# Designing a minibinder for 30S ribosomal protein S17e

Target, 30S ribosomal protein S17e: MGRIRSKDIKLLAFQLLATNKFTDNFEKNKILVEEMKLPLTKRMKNKVAGYVTRLVKNTQKVKDNISEDNFN

Starting binder: MEEEEEELLEMIEELIEKLEKLAKKKSRKTQEKVKAIIAAARAIIPIIRELRKRPGGKMKKEVRKAIRNRLKDAIEVLREAIEELEEEEE

The two are predicted to dock like this:
Amino acid sequence: MGRIRSKDIKLLAFQLLATNKFTDNFEKNKILVEEMKLPLTKRMKNKVAGYVTRLVKNTQKVKDNISEDNFN
Amino acid sequence: MEEEEEELLEMIEELIEKLEKLAKKKSRKTQEKVKAIIAAARAIIPIIRELRKRPGGKMKKEVRKAIRNRLKDAIEVLREAIEELEEEEE
């Protein structure tokens, strides 16, 4: 039970997403995750950054659809 | 398909309510973590509901997929957080 699981990465990514500091740029997000000094390996920190980046990109796709549809 | 997204949204709200009740029994540190998870899970909801209200708003396949994946991720995370808090009670 001391192993880091994929659900632990997703839980943390959601916690980080709430800060509203993350972008669709993986390299910037990786730096932000490193600054948080989490008790994770570098590999796991990179996975967290990847999930956060994907979440931001997915949200942006939905927002872009609103803007492009020229709603009446 | 769009009915499926609506069912996912309702499930998210139910899970959030349960998670909030469980978190009230926990430390302040745990409560802050739970608040962040809930805020992130809710972030997409008003955007999706706005899209559903607009007439003639056809969503691209990739947007529907992104919405579905984001909602399923939120549900999974909320359920896992509930399980973690329930295990801590014993």
């Amino acid at each position: 039970m001391g192993r880091i699981r994929s659900k632990d990465i997703k839980l943390l990514a959601f916690q980080l997403l709430a800060t509203n500091k993350f972008t669709d740029n993986f390299e910037k997000n990786k730096i932000l995750v490193e600054e948080m000094k989490l008790p994770l390996t570098k590999r796991m920190k990179n996975k967290v950054a990847g999930y956060v980046t994907r979440l931001v990109k997915n949200t942006q796709k939905v927002k872009d659809n609103i803007s492009e549809d020229n709603f009446n | 398909m769009e009915e499926e997204e609506e069912e996912l949204l309702e499930m998210i709200e139910e899970l959030i309510e349960k998670l909030e009740k469980l978190a009230k029994k926990k430390s302040r540190k745990t409560q802050e973590k739970v608040k962040a998870i809930i805020a992130a899970a809710r972030a997409i909801i008003p955007i999706i509901r706005e899209l559903r209200k607009r007439p003639g708003g056809k969503m691209k396949k990739e947007v529907r997929k992104a919405i579905r994946n984001r909602l399923k991720d939120a549900i999974e995370v909320l359920r896992e957080a509930i399980e973690e808090l329930e295990e801590e009670e014993e």

All structures and binding outcomes here are computed predictions, not experimental measurements.

## Round 1: L51A

Binder Leu51, in helix 2, rests against target Ile66. Introducing L51A is predicted to raise binding, and this variant becomes the parent, the design on which further changes are made. Alanine still reaches Ile66, while binder Ala66 gains target Lys61 and binder Ile44 loses target Val62. The smaller side chain may let the helices settle differently.

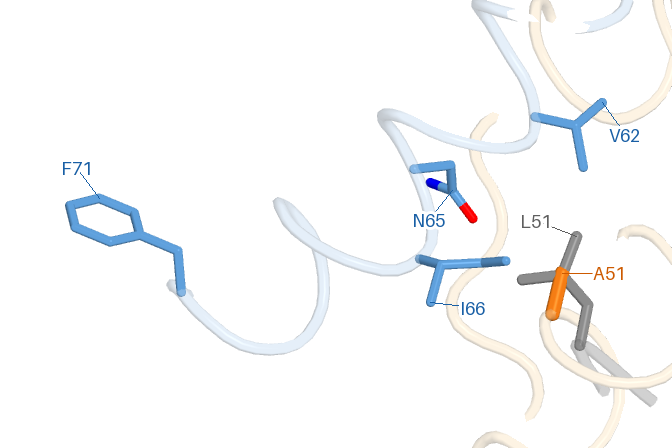
L51A near target Val62, Asn65, Ile66 and Phe71, with the old side chain gray, the new one orange and target residues blue. These views use one predicted model apiece and draw its polar contacts as dashes; some don't hold up in repeat predictions, and the text doesn't count them.

## Round 2: I44L and D73G

Binder Ile44 in helix 2 touches target Thr59. In helix 3, binder Asp73 contacts target Phe14 and Leu55 and hydrogen-bonds to Tyr51. All told, the variant is predicted to bind far more weakly, and the parent stays. No reliable complex emerges. Glycine removes a hydrogen-bonding group and may loosen the helix, although either change could be responsible.

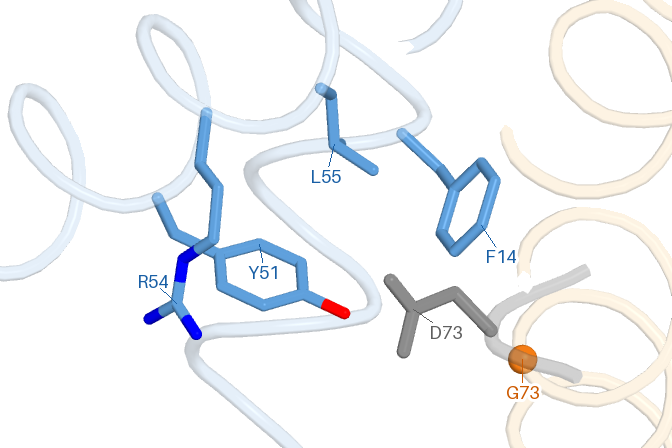
D73G beside target Phe14, Tyr51, Arg54 and Leu55.

## Round 3: K65R

Binder Lys65, in helix 3, has no consistent target partner. Swapping in K65R is expected to leave an equally good binder, so the parent is kept. Arginine likewise finds no steady partner, which probably explains the tie, though binder Arg54 gains a salt bridge to target Asp69.

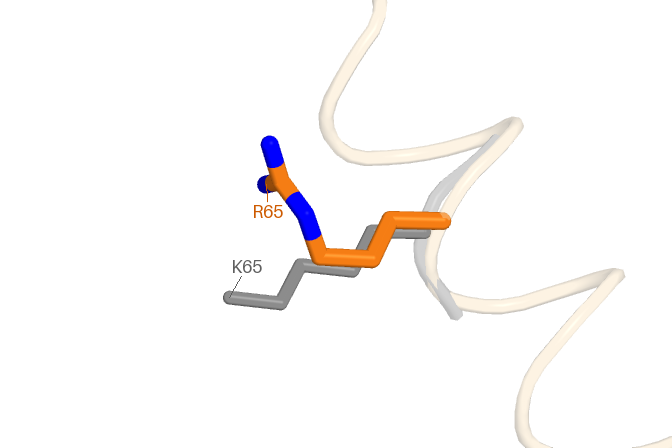
K65R, with no target residue close enough to draw.

## Round 4: A36T, R70E, D73T and E84D

Binder Ala36 touches target Gln15, binder Arg70 and Asp73 both meet target Phe14, and binder Glu84 lies near the like-charged target Asp8. Computed against the parent, the outcome is strongly negative for binding, and the set is dropped. The variant cannot be placed confidently. Reversing the charge at position 70 or disturbing Asp73's hydrogen bond to target Tyr51 may contribute.

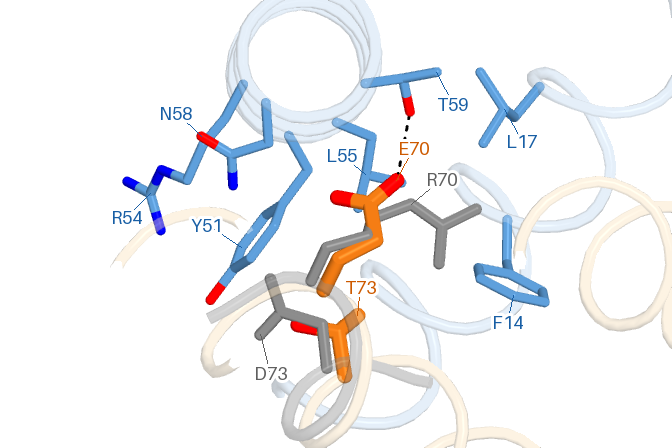
R70E and D73T near target Phe14, Tyr51, Leu55 and Thr59.

## Round 5: A40V, I48K, E50H and M59H

Binder Ala40 nestles against target Phe14 and Leu17, and binder Glu50 against target Ile66. Binder Ile48 and Met59 graze target Val62 and Asn65, respectively. With these changes present, predicted binding appears greatly diminished, and the parent stands. The bound arrangement is uncertain, but valine may crowd a snug site, and lysine may put a charge in nonpolar surroundings.

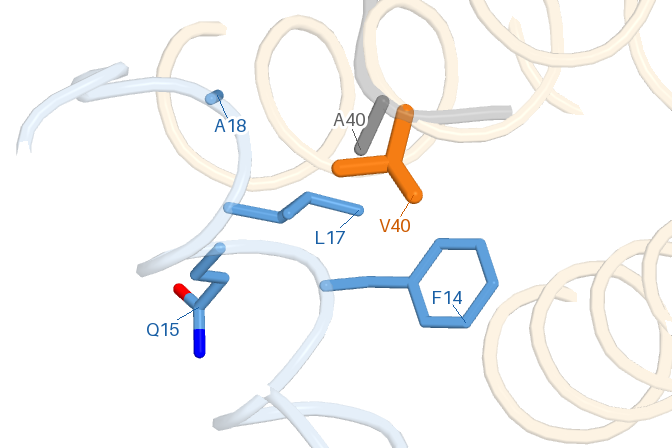
A40V laid onto the parent's pose, with target Phe14, Gln15, Leu17 and Ala18.

## Round 6: A36P and A41F

In helix 2, binder Ala36 contacts target Gln15, and binder Ala41 just reaches target Phe14. Versus the parent, this variant is predicted to be much the weaker binder and is discarded. It has no dependable placement on the target. Proline interrupts helical hydrogen bonding and phenylalanine needs far more room than alanine, so both are plausible causes.

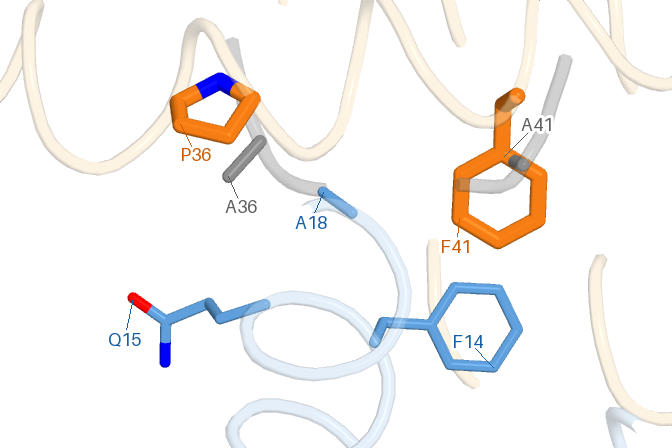
A36P and A41F laid onto the parent's pose, with target Phe14, Gln15 and Ala18.

## Round 7: A43Q and I47L

Further along helix 2, binder Ala43 lacks a steady partner, while binder Ile47 leans on target Val62 and Lys63. Introducing the pair is predicted to raise binding, and both are carried forward. Gln43 touches target Leu17 and hydrogen-bonds to Asn20, Leu47 meets target Lys63 and Ile66, and binder Arg54 engages target Asn65. Glutamine's longer, polar reach probably helps, but neither change is tested alone.

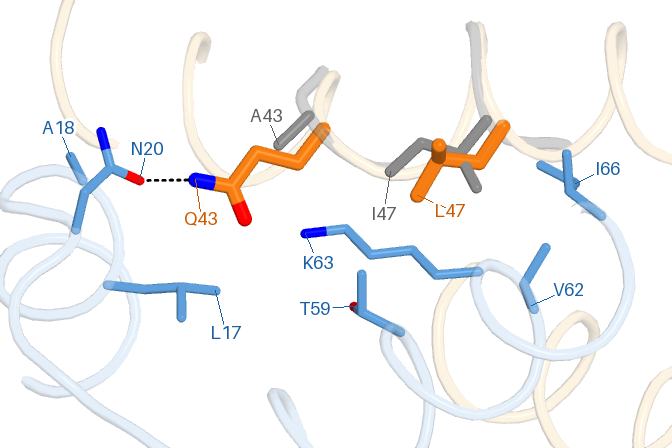
A43Q and I47L with target Leu17, Asn20, Val62, Lys63 and Ile66.

## Round 8: L47M

Binder Leu47 now sits against target Lys63 and Ile66. All told, the L47M variant is modelled as binding more weakly, so leucine stays. Methionine trades both partners for target Thr59. Its flexible chain may fit this parent less well, though the contacts alone do not establish the cause.

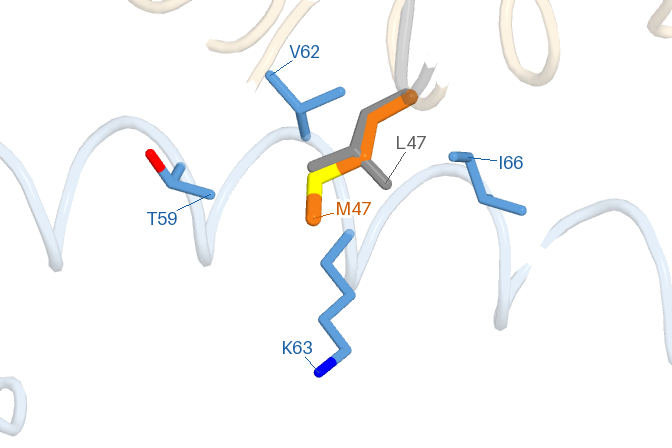
L47M among target Thr59, Val62, Lys63 and Ile66.

## Round 9: A39E

Binder Ala39, in helix 2, makes no lasting target contact. Swapping in A39E leaves predicted binding about the same, and the change is not kept. Glutamate only brushes target Ala18, suggesting a peripheral position. Elsewhere, binder Glu80 loses its salt bridge to target Lys7.

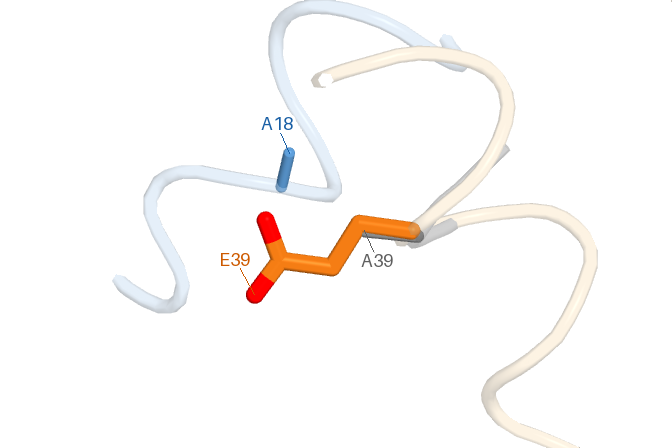
A39E beside target Ala18.

## Round 10: A36I, A41V, L47G and E84A

Binder Ala36 and Ala41 lightly touch the patch around target Phe14, binder Leu47 contacts target Lys63 and Ile66, and binder Glu84 skims target Leu11. The computed outcome is sharply negative for binding, leaving the parent in place. No trustworthy complex results. Glycine strips away a packing side chain and, together with two β-branched residues, may destabilize helix 2.

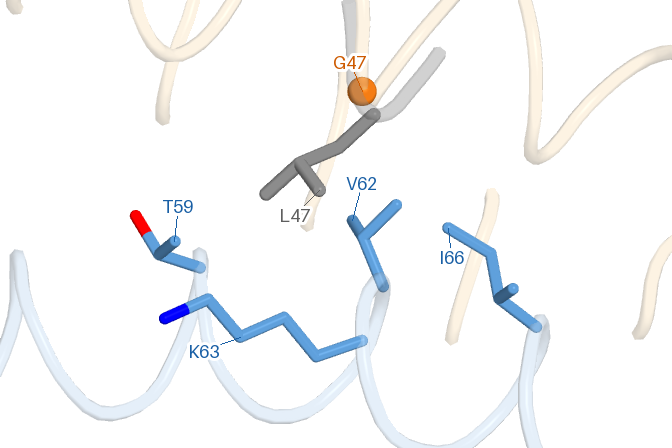
L47G laid onto the parent's pose, with target Thr59, Val62, Lys63 and Ile66.

## Round 11: R54W

Binder Arg54, near the end of helix 2, lies against target Asn65 and hydrogen-bonds to its backbone. In the presence of R54W, modelled binding appears severely diminished, so arginine remains. This change alone leaves the binder without a convincing position. A rigid, bulky ring probably cannot reproduce arginine's reach and polar contacts.

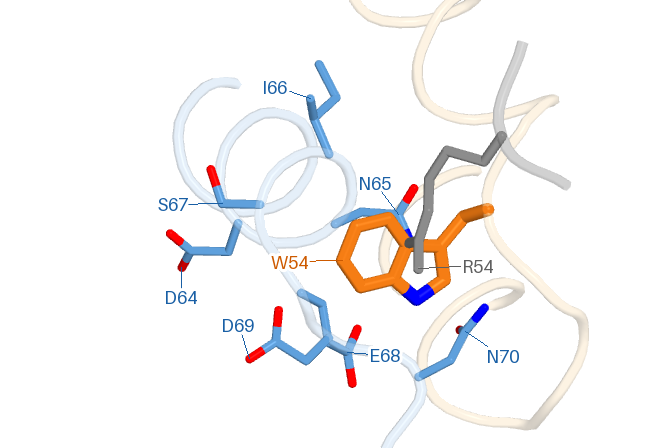
R54W laid onto the parent's pose, with target Asp64 through Asn70.

## Round 12: P55L, K58R, N69E and R70L

Binder Pro55 has no regular partner. Binder Lys58 in the loop and Asn69 in helix 3 graze target Asn65 and Asn58, respectively, while binder Arg70 touches target Phe14 and hydrogen-bonds to Thr59. Versus the parent, the variant is predicted to be the stronger binder, and it becomes the new parent.

Glu69 forms a salt bridge with target Arg54 and a hydrogen bond with Asn58. Leu70 meets target Asn58 and Thr59, binder Leu55 reaches target Asn65, and Arg58 has no steady contact. Binder Ile44 also shifts onto target Phe14. Charge pairing and new packing may both help, but their shares cannot be separated.

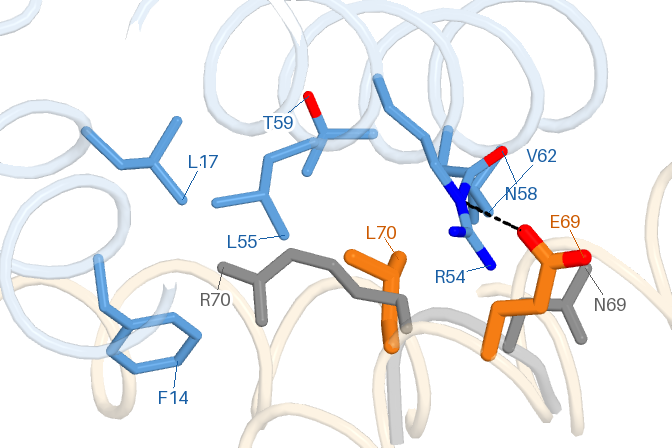
N69E and R70L with target Phe14, Arg54, Asn58 and Thr59.

## Round 13: E69Q and E80D

Binder Glu69 engages target Arg54 and Asn58, while binder Glu80 forms salt bridges with target Arg5 and Lys7 and touches Leu11. All told, the variant is predicted to bind about as well, and the parent is retained. Gln69 only grazes its partners, and Asp80 keeps just the packing against target Lys7. These salt bridges therefore seem dispensable, perhaps because water competes for exposed charges.

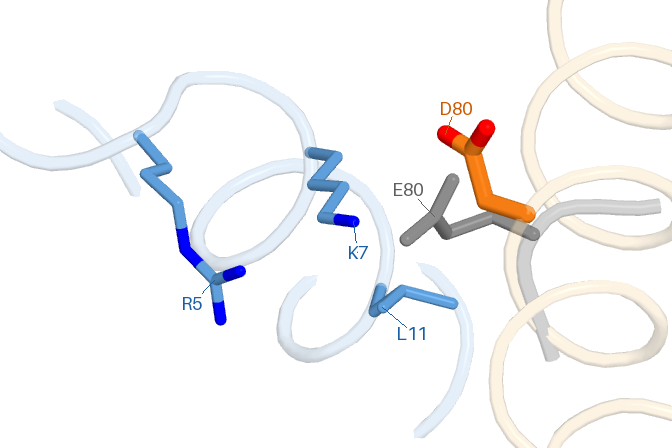
E80D with target Arg5, Lys7 and Leu11.

## Round 14: I37M, I44G, A74K and E84W

Binder Ile37 touches target Gln15, and binder Ile44 and Ala74 contact target Phe14. Binder Glu84 pairs with target Arg5, near Asp8. Swapping in this set is expected to leave a weaker binder, so it is dropped. Met37 adds target Leu11 and Lys74 retains target Phe14, but Gly44 and Trp84 lose steady contact. Reduced nonpolar cover on Phe14 is one plausible cause.

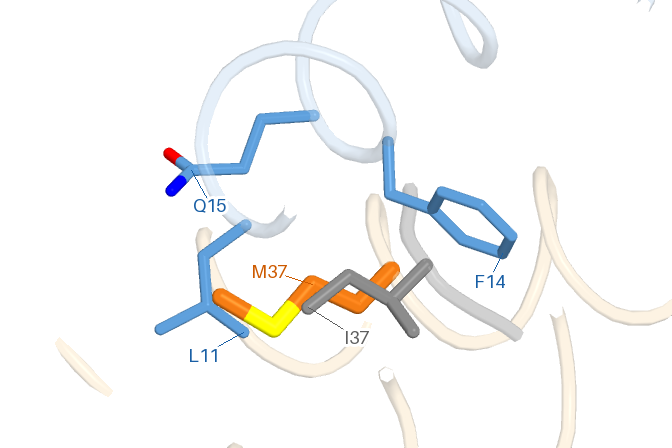
I37M with target Leu11, Phe14 and Gln15.

## Round 15: L47E and L55S

In this parent, binder Leu47 contacts target Thr59, Val62 and Lys63, and binder Leu55 touches target Asn65. Computed against the parent, the outcome is flat for binding, and neither change is kept. Glu47 retains only target Lys63, while Ser55 hydrogen-bonds to target Asn65. That bond may offset the lost packing.

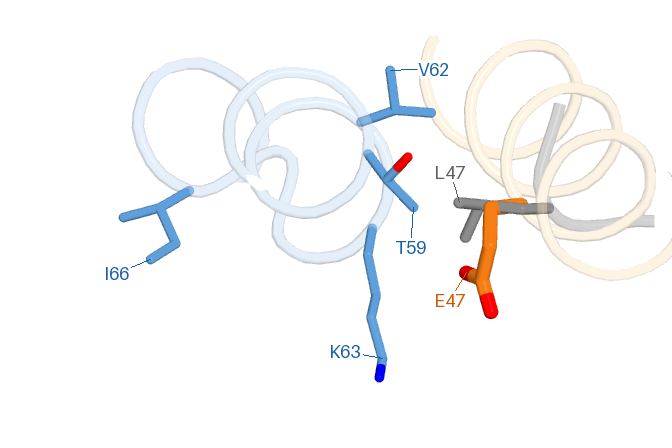
L47E among target Thr59, Val62, Lys63 and Ile66.

## Round 16: V63A and E80D

In helix 3, binder Val63 meets target Val62 and Asn65, and binder Glu80 engages target Arg5, Lys7 and Leu11. Introducing both changes is predicted to raise binding, and they are carried forward. Ala63 keeps target Asn65 and Asp80 rests on target Lys7. Binder Leu55 gains target Ile66, and binder Lys60 adds a backbone hydrogen bond to target Asn65. Since E80D gave no gain alongside E69Q, alanine may be helping the loop settle closer, though it is never tested alone.

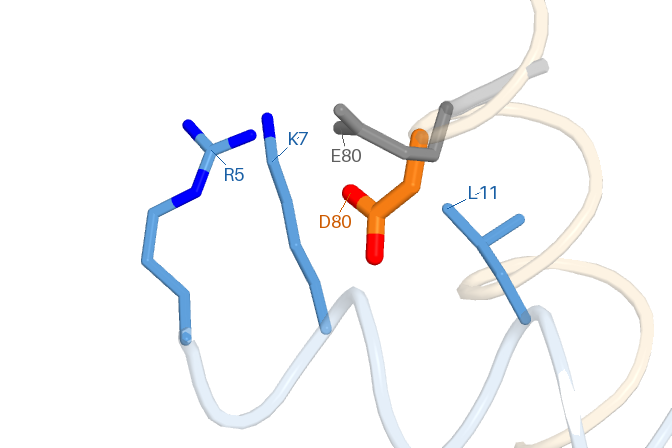
E80D beside target Arg5, Lys7 and Leu11.

## Round 17: R58H and K60Y

In the binder's loop, Arg58 pairs with target Asp69, while Lys60 pairs with target Glu68 and makes a backbone hydrogen bond to Asn65. With both changes present, predicted binding appears greatly diminished, and the parent stays. His58 has no steady partner, Tyr60 merely brushes target Asn65 and Glu68, and binder Arg54 loses a hydrogen bond to target Asn70. Removing two positive charges opposite an acidic patch is the likely cause.

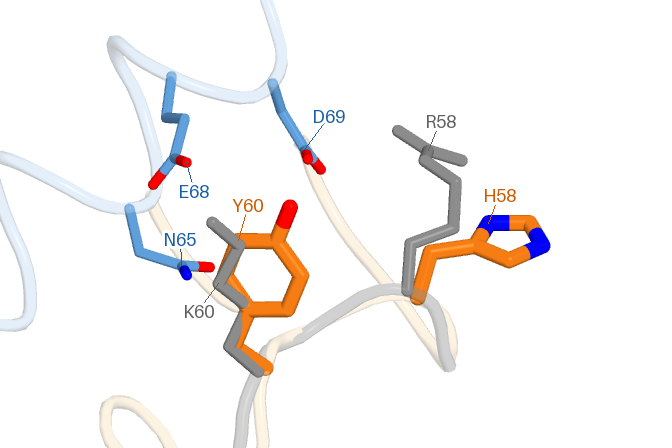
R58H and K60Y with target Asn65, Glu68 and Asp69.

## The resulting design

The best design comes from round 16 and is predicted to bind far better than the start, with a confidently modelled interface. It carries A43Q, I47L, L51A, P55L, K58R, V63A, N69E, R70L and E80D.

Final binder: MEEEEEELLEMIEELIEKLEKLAKKKSRKTQEKVKAIIAAARQIIPLIREARKRLGGRMKKEARKAIRELLKDAIEVLRDAIEELEEEEE

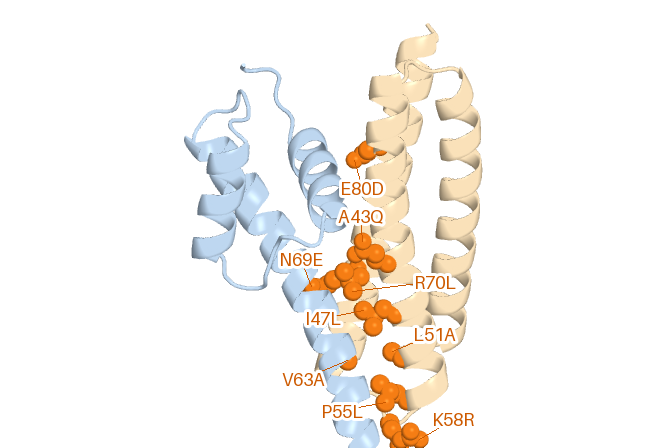
The whole final complex, with the target pale blue, the binder pale orange and side chains that differ from the start as orange spheres.

## What this target wants

The predictions favor two helices presenting a largely nonpolar face. Binder Ala40, Ile44, Ala74 and Val77 surround target Phe14, while binder Leu47, Ala51, Ile67 and Leu70 follow the target helix from Asn58 to Ile66. Small side chains suit binder position 51 and probably 63. At 47, leucine beats methionine, although glutamate is tolerated alongside L55S.

Around that face, the predictions favor polar partners: binder Gln43 for target Asn20, binder Asp73 for target Tyr51 and Arg54, and binder Arg54, Arg58 and Lys60 for the target's Glu68 to Asn70 stretch. Salt bridges from binder positions 69 and 80 seem less important.

They disfavor tryptophan at binder position 54 and replacing both basic residues at 58 and 60. Every variant adding glycine or proline to these helices also fares worse, as does every one enlarging Ala36, Ala40 or Ala41, though those changes always come with others.